The target is Regulator of nucleoside diphosphate kinase from Rhodoplanes serenus.

Target sequence: MRKSVIPAVRLPRADHGRLLQLARLASRDDHPVAAFLLAEVDRARVVDDAAEQGDVVVLDRWVTYRIDDGPIASHILVHPEAYVDARRQLSVLSPVGAALVGIPVGEPMPFATIEGVPRVVTALSVDPEPKVTSLTQWRRPAPRTAEHDPYDPGPSAA

Starting binder sequence: NDADNSEILRILIRALARFIRKQPSRARARRNLRSFKRKLAALMGKLSRRASRRFERIAEELLF

Predicted starting complex, target first:
């Protein structure tokens, strides 16, 4: 789009290599997010200091974000191999996770849901400290049909 | 073998994406996922344990 600016993608070198491999493997499986992630990784600039700055969404950090005008959500952005707890973690192969990775805080990033609905996600903050991720610490939570979805506004008053 | 698992996994992932696209909401998709998987039980039963776990993870990713 002529005046629409898609944010630059900046990735630490270690993240870039891991995500490129992941995107290629996901493409082999016809994963519906794979082409989008590959495009993001392909256009990324590899930076040695991204984790040091704390103003770009990187793997293994909490990101606080909002989709469109929806509720604020916070998750640890993770590689799928570390994804064990949907309450705390967001896989980089989810549509919103792939849109967030490498994006500077404050810059709106367009993406599409699996259903093809255009959305915009904006990272509001990134925790500068890495979180410890335990692969066996959590059970899969019950389905979240009764809780807020980051795509929906909050519930209305009775 | 691995070649058969890859083809079966691709078929299942395509079916999953189609299923999600036809649901009226993500909440409904999550609620109906068990029934969807039951309809594909024969095909899912051909997957190795590793490929089955990969499919389950992908389902969680797409329904997030």

All structures and binding effects described here come from computation rather than measurement.

## Round 1

If Ile20→His, Arg57→His and Phe64→Arg are tested together, the binder is predicted to come out far behind the starting design, which is retained. Originally, binder Ile20 rests against target Ile114, Arg57 hydrogen-bonds to the backbone of target Pro80, and Phe64 lies among target His75, Leu90, Val96 and Pro150. The variant cannot be placed reliably, so loss of these largely nonpolar contacts is only a plausible cause.

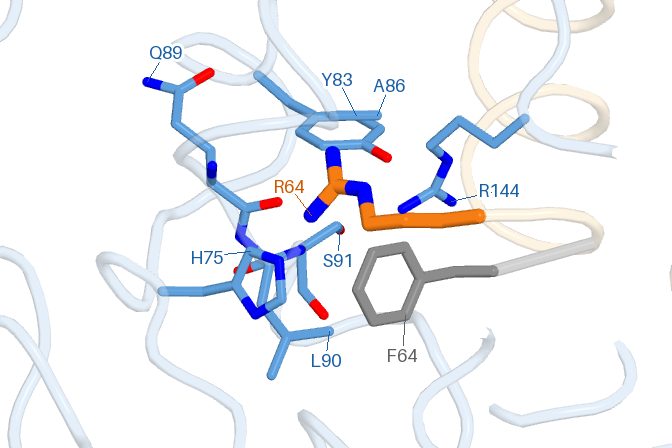
Phe64→Arg overlaid on the earlier pose near target His75, Tyr83 and Leu90, with the old side chain gray, the new one orange and target residues blue. These views use one predicted model apiece and draw its polar contacts as dashes; the text goes by what most predictions agree on, which may be fewer bonds.

## Round 2

The Ser6→Ala, Arg26→Ala and Phe64→Gln variant gains predicted affinity and becomes the best design so far. At the binder's C-terminus, Gln64 keeps contact with target Leu90 and hydrogen-bonds to target Tyr83 and the backbone of Gln89 and Ser91, which a phenyl ring cannot do. In helix 2, Ala26 trades a salt bridge with target Glu115 for a backbone hydrogen bond, while position 6 stays off the interface. Binder Ala17 gains contact with target Pro32, and binder Arg30 loses its salt bridge to target Asp149. The glutamine may drive the gain, but its effect is not isolated.

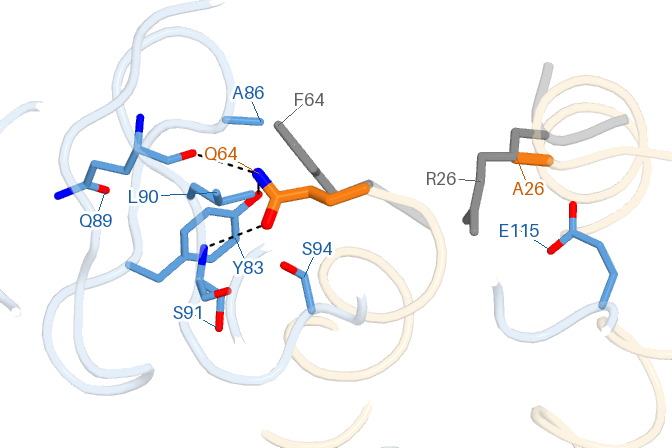
Phe64→Gln and Arg26→Ala with target Tyr83, Gln89, Ser91 and Glu115.

## Round 3

In this model, Ile13→Val, Arg21→Tyr and Glu60→Gly appear to leave the binder far worse at binding than the best design so far, and they are dropped. Val13 only grazes target Asp29, Tyr21 lies against target Glu115 instead of Ile114, and Gly60 nearly loses contact with target Tyr83. Glycine may also destabilize helix 3, though the three effects cannot be separated.

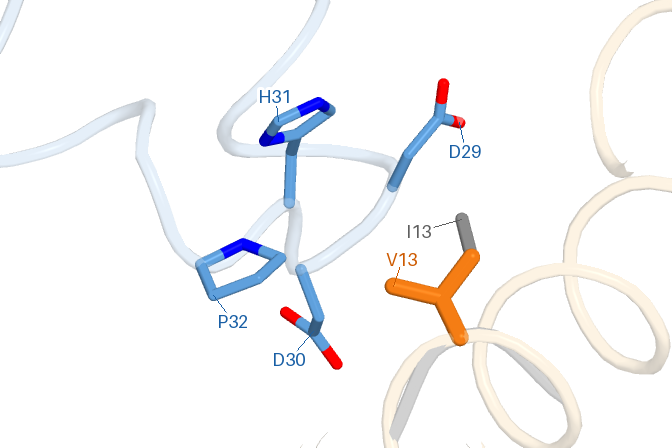
Ile13→Val near target Asp29 and Pro32, with the old binder overlaid on the new pose.

## Round 4

Our model estimates that Arg10→Gln, Arg21→Lys and Ser25→Asn greatly diminish binding, and none is kept. In the best design so far, Arg10 and Arg21 of helix 1 lie against target Arg28 and Asp29 and against target Ile114, respectively, while loop residue Ser25 skims target Glu115. The variant has no dependable pose. Removing positive charge beside the target's acidic Asp29 and Asp30 may contribute.

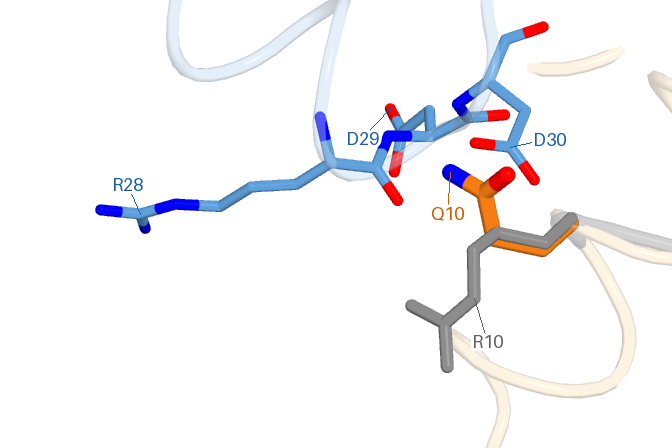
Arg10→Gln overlaid on the earlier pose beside target Arg28, Asp29 and Asp30.

## Round 5

For the Ala26→Lys, Glu60→Ile and Glu61→Met variant, predicted binding deteriorates sharply, so the best design so far stands. Binder Glu61, in helix 3, hydrogen-bonds to target His31 and Ser91, and methionine is a poor substitute for that carboxylate. The other mutations alter residues contacting target Glu115 and Tyr83. With the new arrangement uncertain, any of them could be responsible.

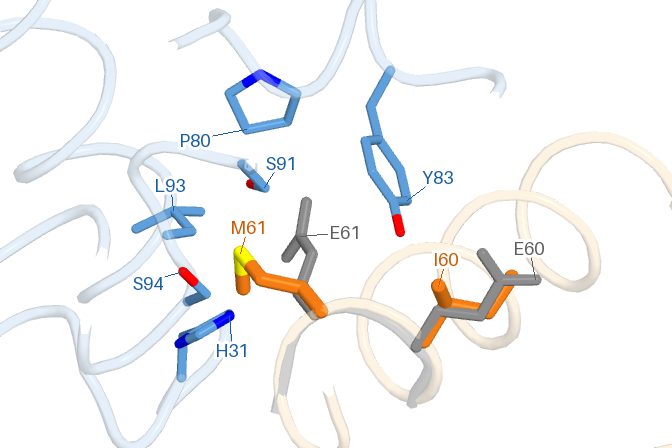
Glu61→Met and Glu60→Ile overlaid on the earlier pose near target His31, Tyr83 and Ser91.

## Round 6

A binder carrying Glu61→Pro and Leu62→Lys is expected to fall far behind the best design so far and is set aside. No reliable complex emerges. Proline removes the side chain that bonds to target His31 and Ser91 and may distort helix 3. Lysine puts a charge where binder Leu62 meets the nonpolar target residues Pro32 and Ile114.

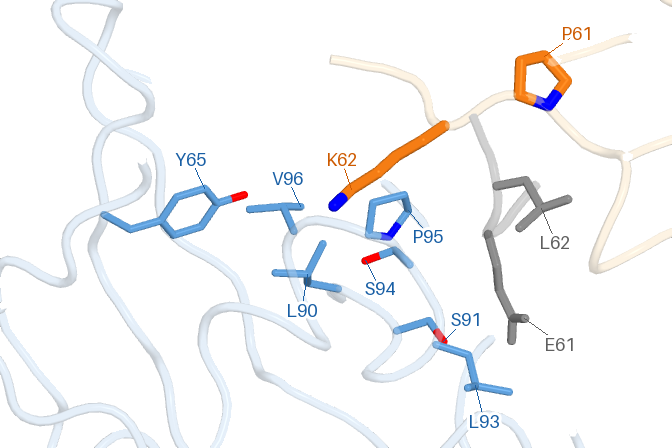
Glu61→Pro and Leu62→Lys overlaid on the earlier pose near target Ser91, Leu93 and Pro95.

## Round 7

The Ala26→Ser and Leu62→Lys variant loses much of its predicted affinity and is discarded. Its position on the target is unresolved. Serine could in principle preserve the backbone hydrogen bond from binder position 26 to target Glu115. Suspicion therefore falls on Lys62, shared with the previous round, since burying a charge against target Pro32 and Ile114 should be costly.

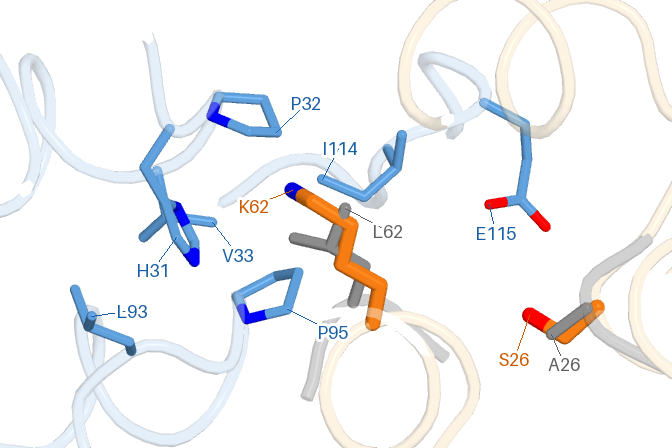
Leu62→Lys and Ala26→Ser overlaid on the earlier pose with target Pro32, Ile114 and Glu115.

## Round 8

In this model, Ser25→His, Arg57→Phe and Glu61→Leu appear to make binding much worse, and they are not carried forward. Beforehand, binder Ser25 is peripheral, Arg57 lies along target Pro80 and Tyr83, and Glu61 bonds to target His31 and Ser91. The variant lacks a trustworthy pose, but leucine cannot form those side-chain hydrogen bonds, again suggesting that position 61 needs an acceptor.

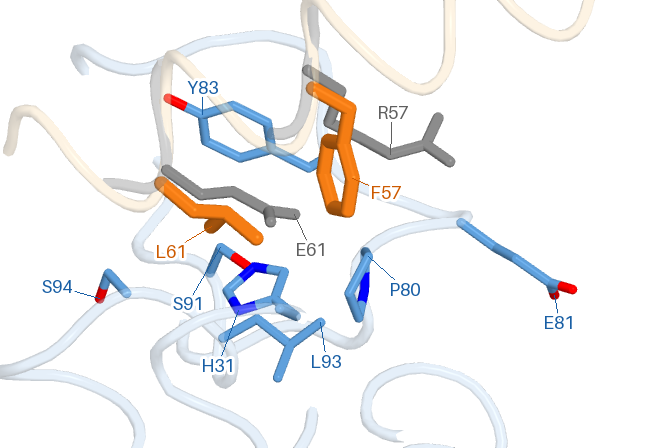
Glu61→Leu and Arg57→Phe overlaid on the earlier pose near target His31, Pro80, Tyr83 and Ser91.

## Round 9

Our model estimates that Arg10→His, Arg14→Lys and Leu62→Tyr weaken binding severely, leaving the best design so far unchanged. The mutations alter the binder's contact with target Arg28 and Asp29, its salt bridge to target Asp30, and its fit against target Pro32 and Ile114, respectively. Tyrosine may be too bulky for the leucine's place, although the new contacts are too uncertain to confirm this.

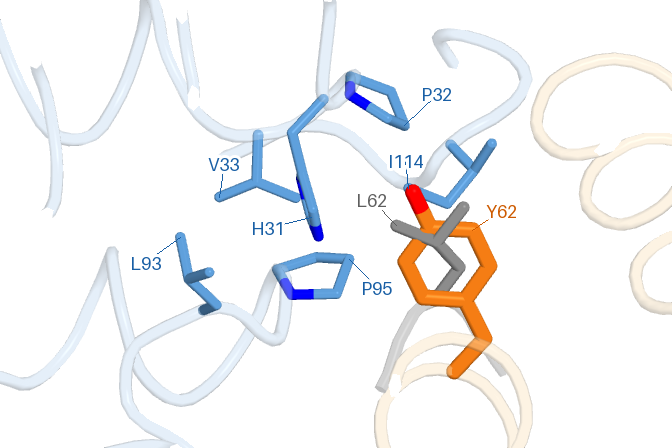
Leu62→Tyr with target Pro32, Val33 and Ile114.

## Round 10

For the Leu9→Phe, Ile20→Val and Glu60→Trp variant, predicted binding persists roughly unchanged, and the mutations are not adopted. Phe9 makes fuller contact with target Asp29, while Val20 and Trp60 keep their respective target partners, Ile114 and Tyr83. The binder shifts, gaining hydrogen bonds to the target backbone at Ile114 and Ala86 but losing the one at Ser91, along with the contact between binder Ile13 and target Asp29. These changes seem to cancel.

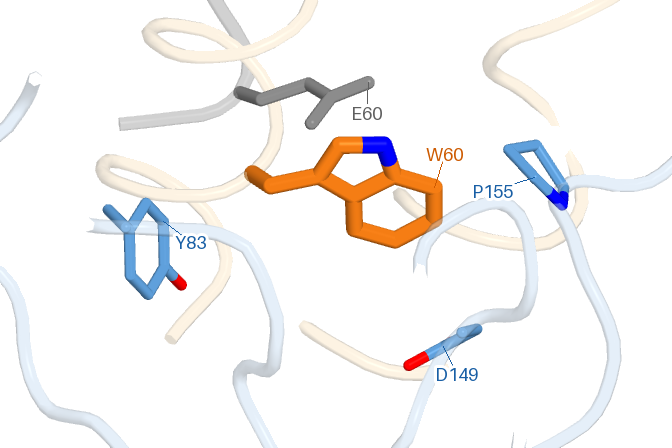
Glu60→Trp with target Tyr83, Asp149 and Pro155.

## Round 11

If Met44→Ile and Glu60→Ser are tested together, the binder is predicted to come out ahead of the best design so far, and both are carried forward. Ser60 stays against target Tyr83 and adds a hydrogen bond to it, and binder Glu61 now also contacts that tyrosine. A small hydroxyl side chain may suit this spot. Position 44 in helix 2 has no lasting target contact before or after, but could act through the fold.

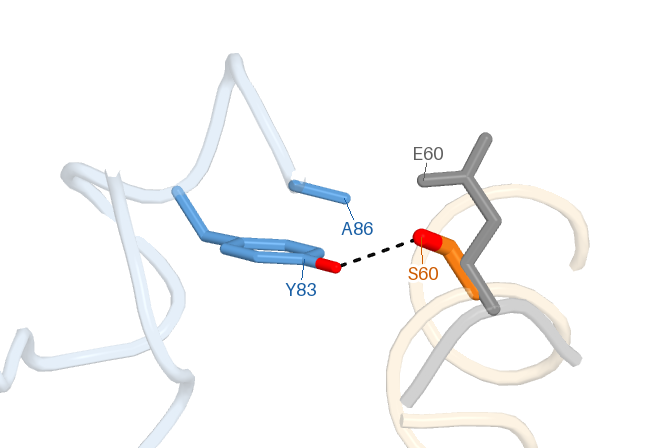
Glu60→Ser with target Tyr83 and Ala86.

## Round 12

The Leu9→Ile, Arg14→Ala and Arg21→Ser variant loses predicted affinity and is not kept. Ala14 gives up the salt bridge to target Asp30, Ser21 contacts target Glu115 instead of Ile114, and position 9 remains marginal. The pose moves, with binder Ile13 replacing Ala17 against target Pro32. Losing the long arginines plausibly loosens the hold of helix 1.

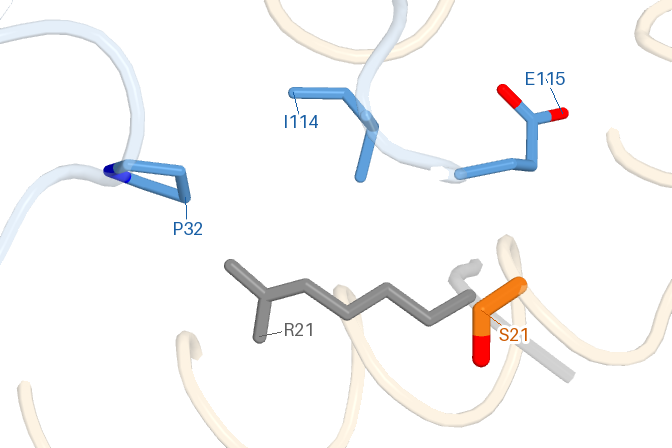
Arg21→Ser with target Pro32, Ile114 and Glu115.

## Round 13

In this model, Ile13→Tyr, Ser25→Lys and Arg54→Phe appear to leave the binder far weaker, and all are dropped. In the best design so far, Ile13 touches target Asp29 and Arg54, in helix 3, forms a salt bridge with it. Phenylalanine cannot pair with that charge and tyrosine may crowd the target loop, though no dependable structure supports either explanation or clarifies the role of Lys25.

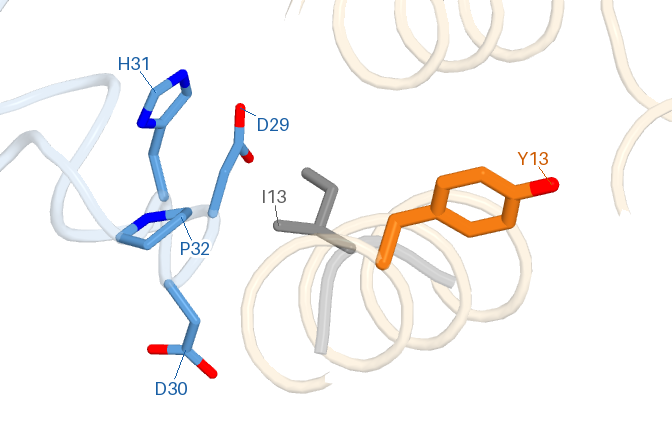
Ile13→Tyr overlaid on the earlier pose beside target Asp29, Asp30, His31 and Pro32.

## Round 14

Our model estimates that Ala26→Arg and Ile58→Glu strongly diminish binding, so neither is retained. Arg26 loses the backbone hydrogen bond to target Glu115, and Glu58 hardly reaches target His31, against which isoleucine sat. Contacts elsewhere with target Arg28, Asp29 and Leu93 are also lost. A carboxylate probably fits poorly in place of a nonpolar contact so near the target's acidic residues.

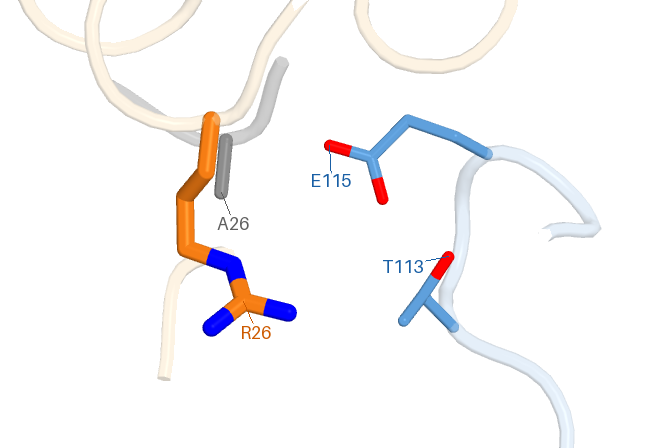
Ala26→Arg with target Thr113 and Glu115.

## Round 15

For the Ala26→Arg and Gln64→Arg variant, computed binding deteriorates greatly, and the best design so far is kept. Arg26 forms a salt bridge with target Glu115. Arg64 exchanges hydrogen bonds to target Tyr83 and the Ser91 backbone for bonds to target His75 and the Ala86 backbone. The compact glutamine may fit better, but the contacts do not explain so large a loss.

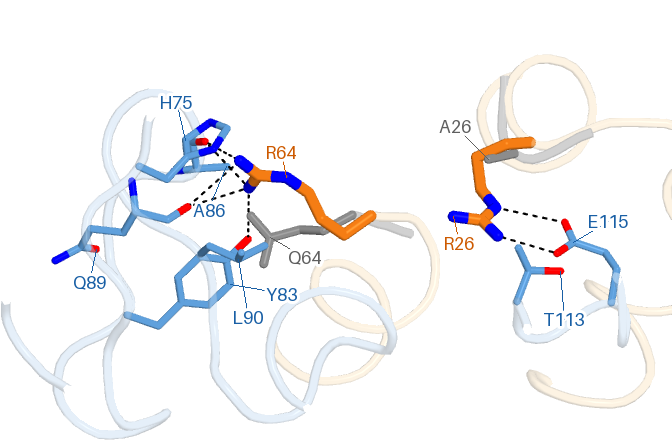
Gln64→Arg and Ala26→Arg with target His75, Tyr83, Ala86 and Glu115.

## Round 16

A binder carrying Ile13→Val, Arg49→Pro and Ala51→Arg is expected to come out ahead of the best design so far, and it takes that place. Val13 only brushes target Asp29 through Pro32, and binder positions 49 and 51 in helix 3 make no persistent target contact. Binder Arg10 gains a hydrogen bond to the backbone of target Arg28, but the mutated residues' own contacts do not explain the gain. Because Val13 is tolerated here, the loss in round 3 more likely arises from Tyr21 or Gly60.

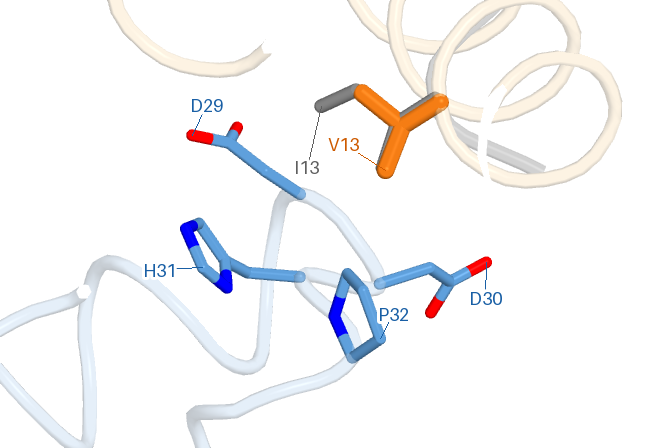
Ile13→Val with target Asp29, Asp30, His31 and Pro32.

## Round 17

The Leu9→Phe, Glu61→Met and Gln64→Lys variant suffers a large loss of predicted affinity and is rejected. It cannot be positioned with confidence. Phe9, beside target Asp29, is tolerated in round 10, so the likelier cause is disruption of the hydrogen bonds from binder Glu61 and Gln64 to target His31, Tyr83, Gln89 and Ser91.

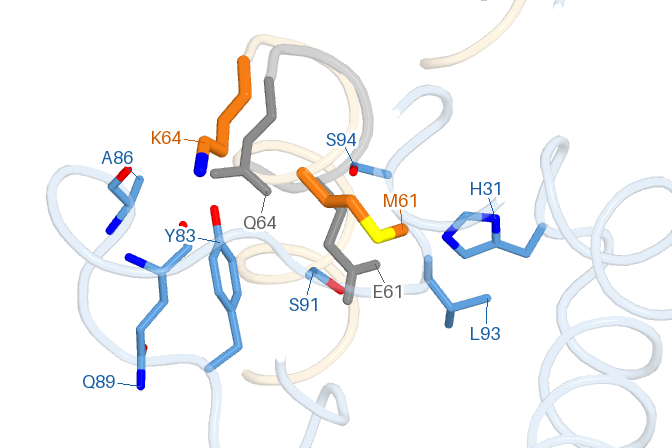
Glu61→Met and Gln64→Lys overlaid on the earlier pose near target His31, Tyr83, Gln89 and Ser91.

## Final design and predicted preferences

The best design overall comes from round 16 and is predicted to bind far better than the start. It carries Ser6→Ala, Ile13→Val, Arg26→Ala, Met44→Ile, Arg49→Pro, Ala51→Arg, Glu60→Ser and Phe64→Gln.

Final binder sequence: NDADNAEILRILVRALARFIRKQPSAARARRNLRSFKRKLAALIGKLSPRRSRRFERIASELLQ

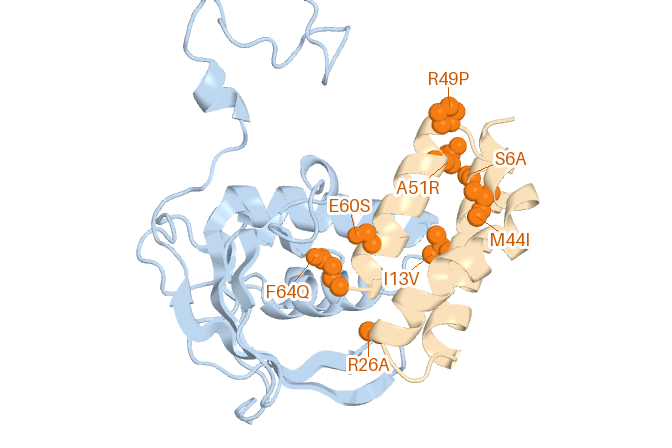
The final complex, with the target pale blue, the binder pale orange and side chains that differ from the start as orange spheres.

The predictions favor an interface carried by binder helices 1 and 3 and the C-terminus. Positive side chains suit the target's acidic patch: binder Arg14 pairs with target Asp30, binder Arg54 pairs with target Asp29, and binder Arg10 lies alongside. Nonpolar side chains at binder positions 17, 20, 58 and 62 cover target His31, Pro32 and Ile114, while binder Arg21 reaches the backbone of target Ile114.

Around target Tyr83 and the strand from Gln89 to Ser91, the predictions favor hydrogen-bonding groups: glutamate at binder position 61, glutamine at 64 and serine at the more tolerant position 60, with binder Arg57 resting against target Pro80 and Tyr83.

Because every round combines mutations, preferences at single positions remain inferences. With that limit, the predictions argue against replacing binder Glu61, placing charge at 58 or 62, putting an aromatic ring at 62, using basic residues at 26 or 64, and removing the arginines that face the target.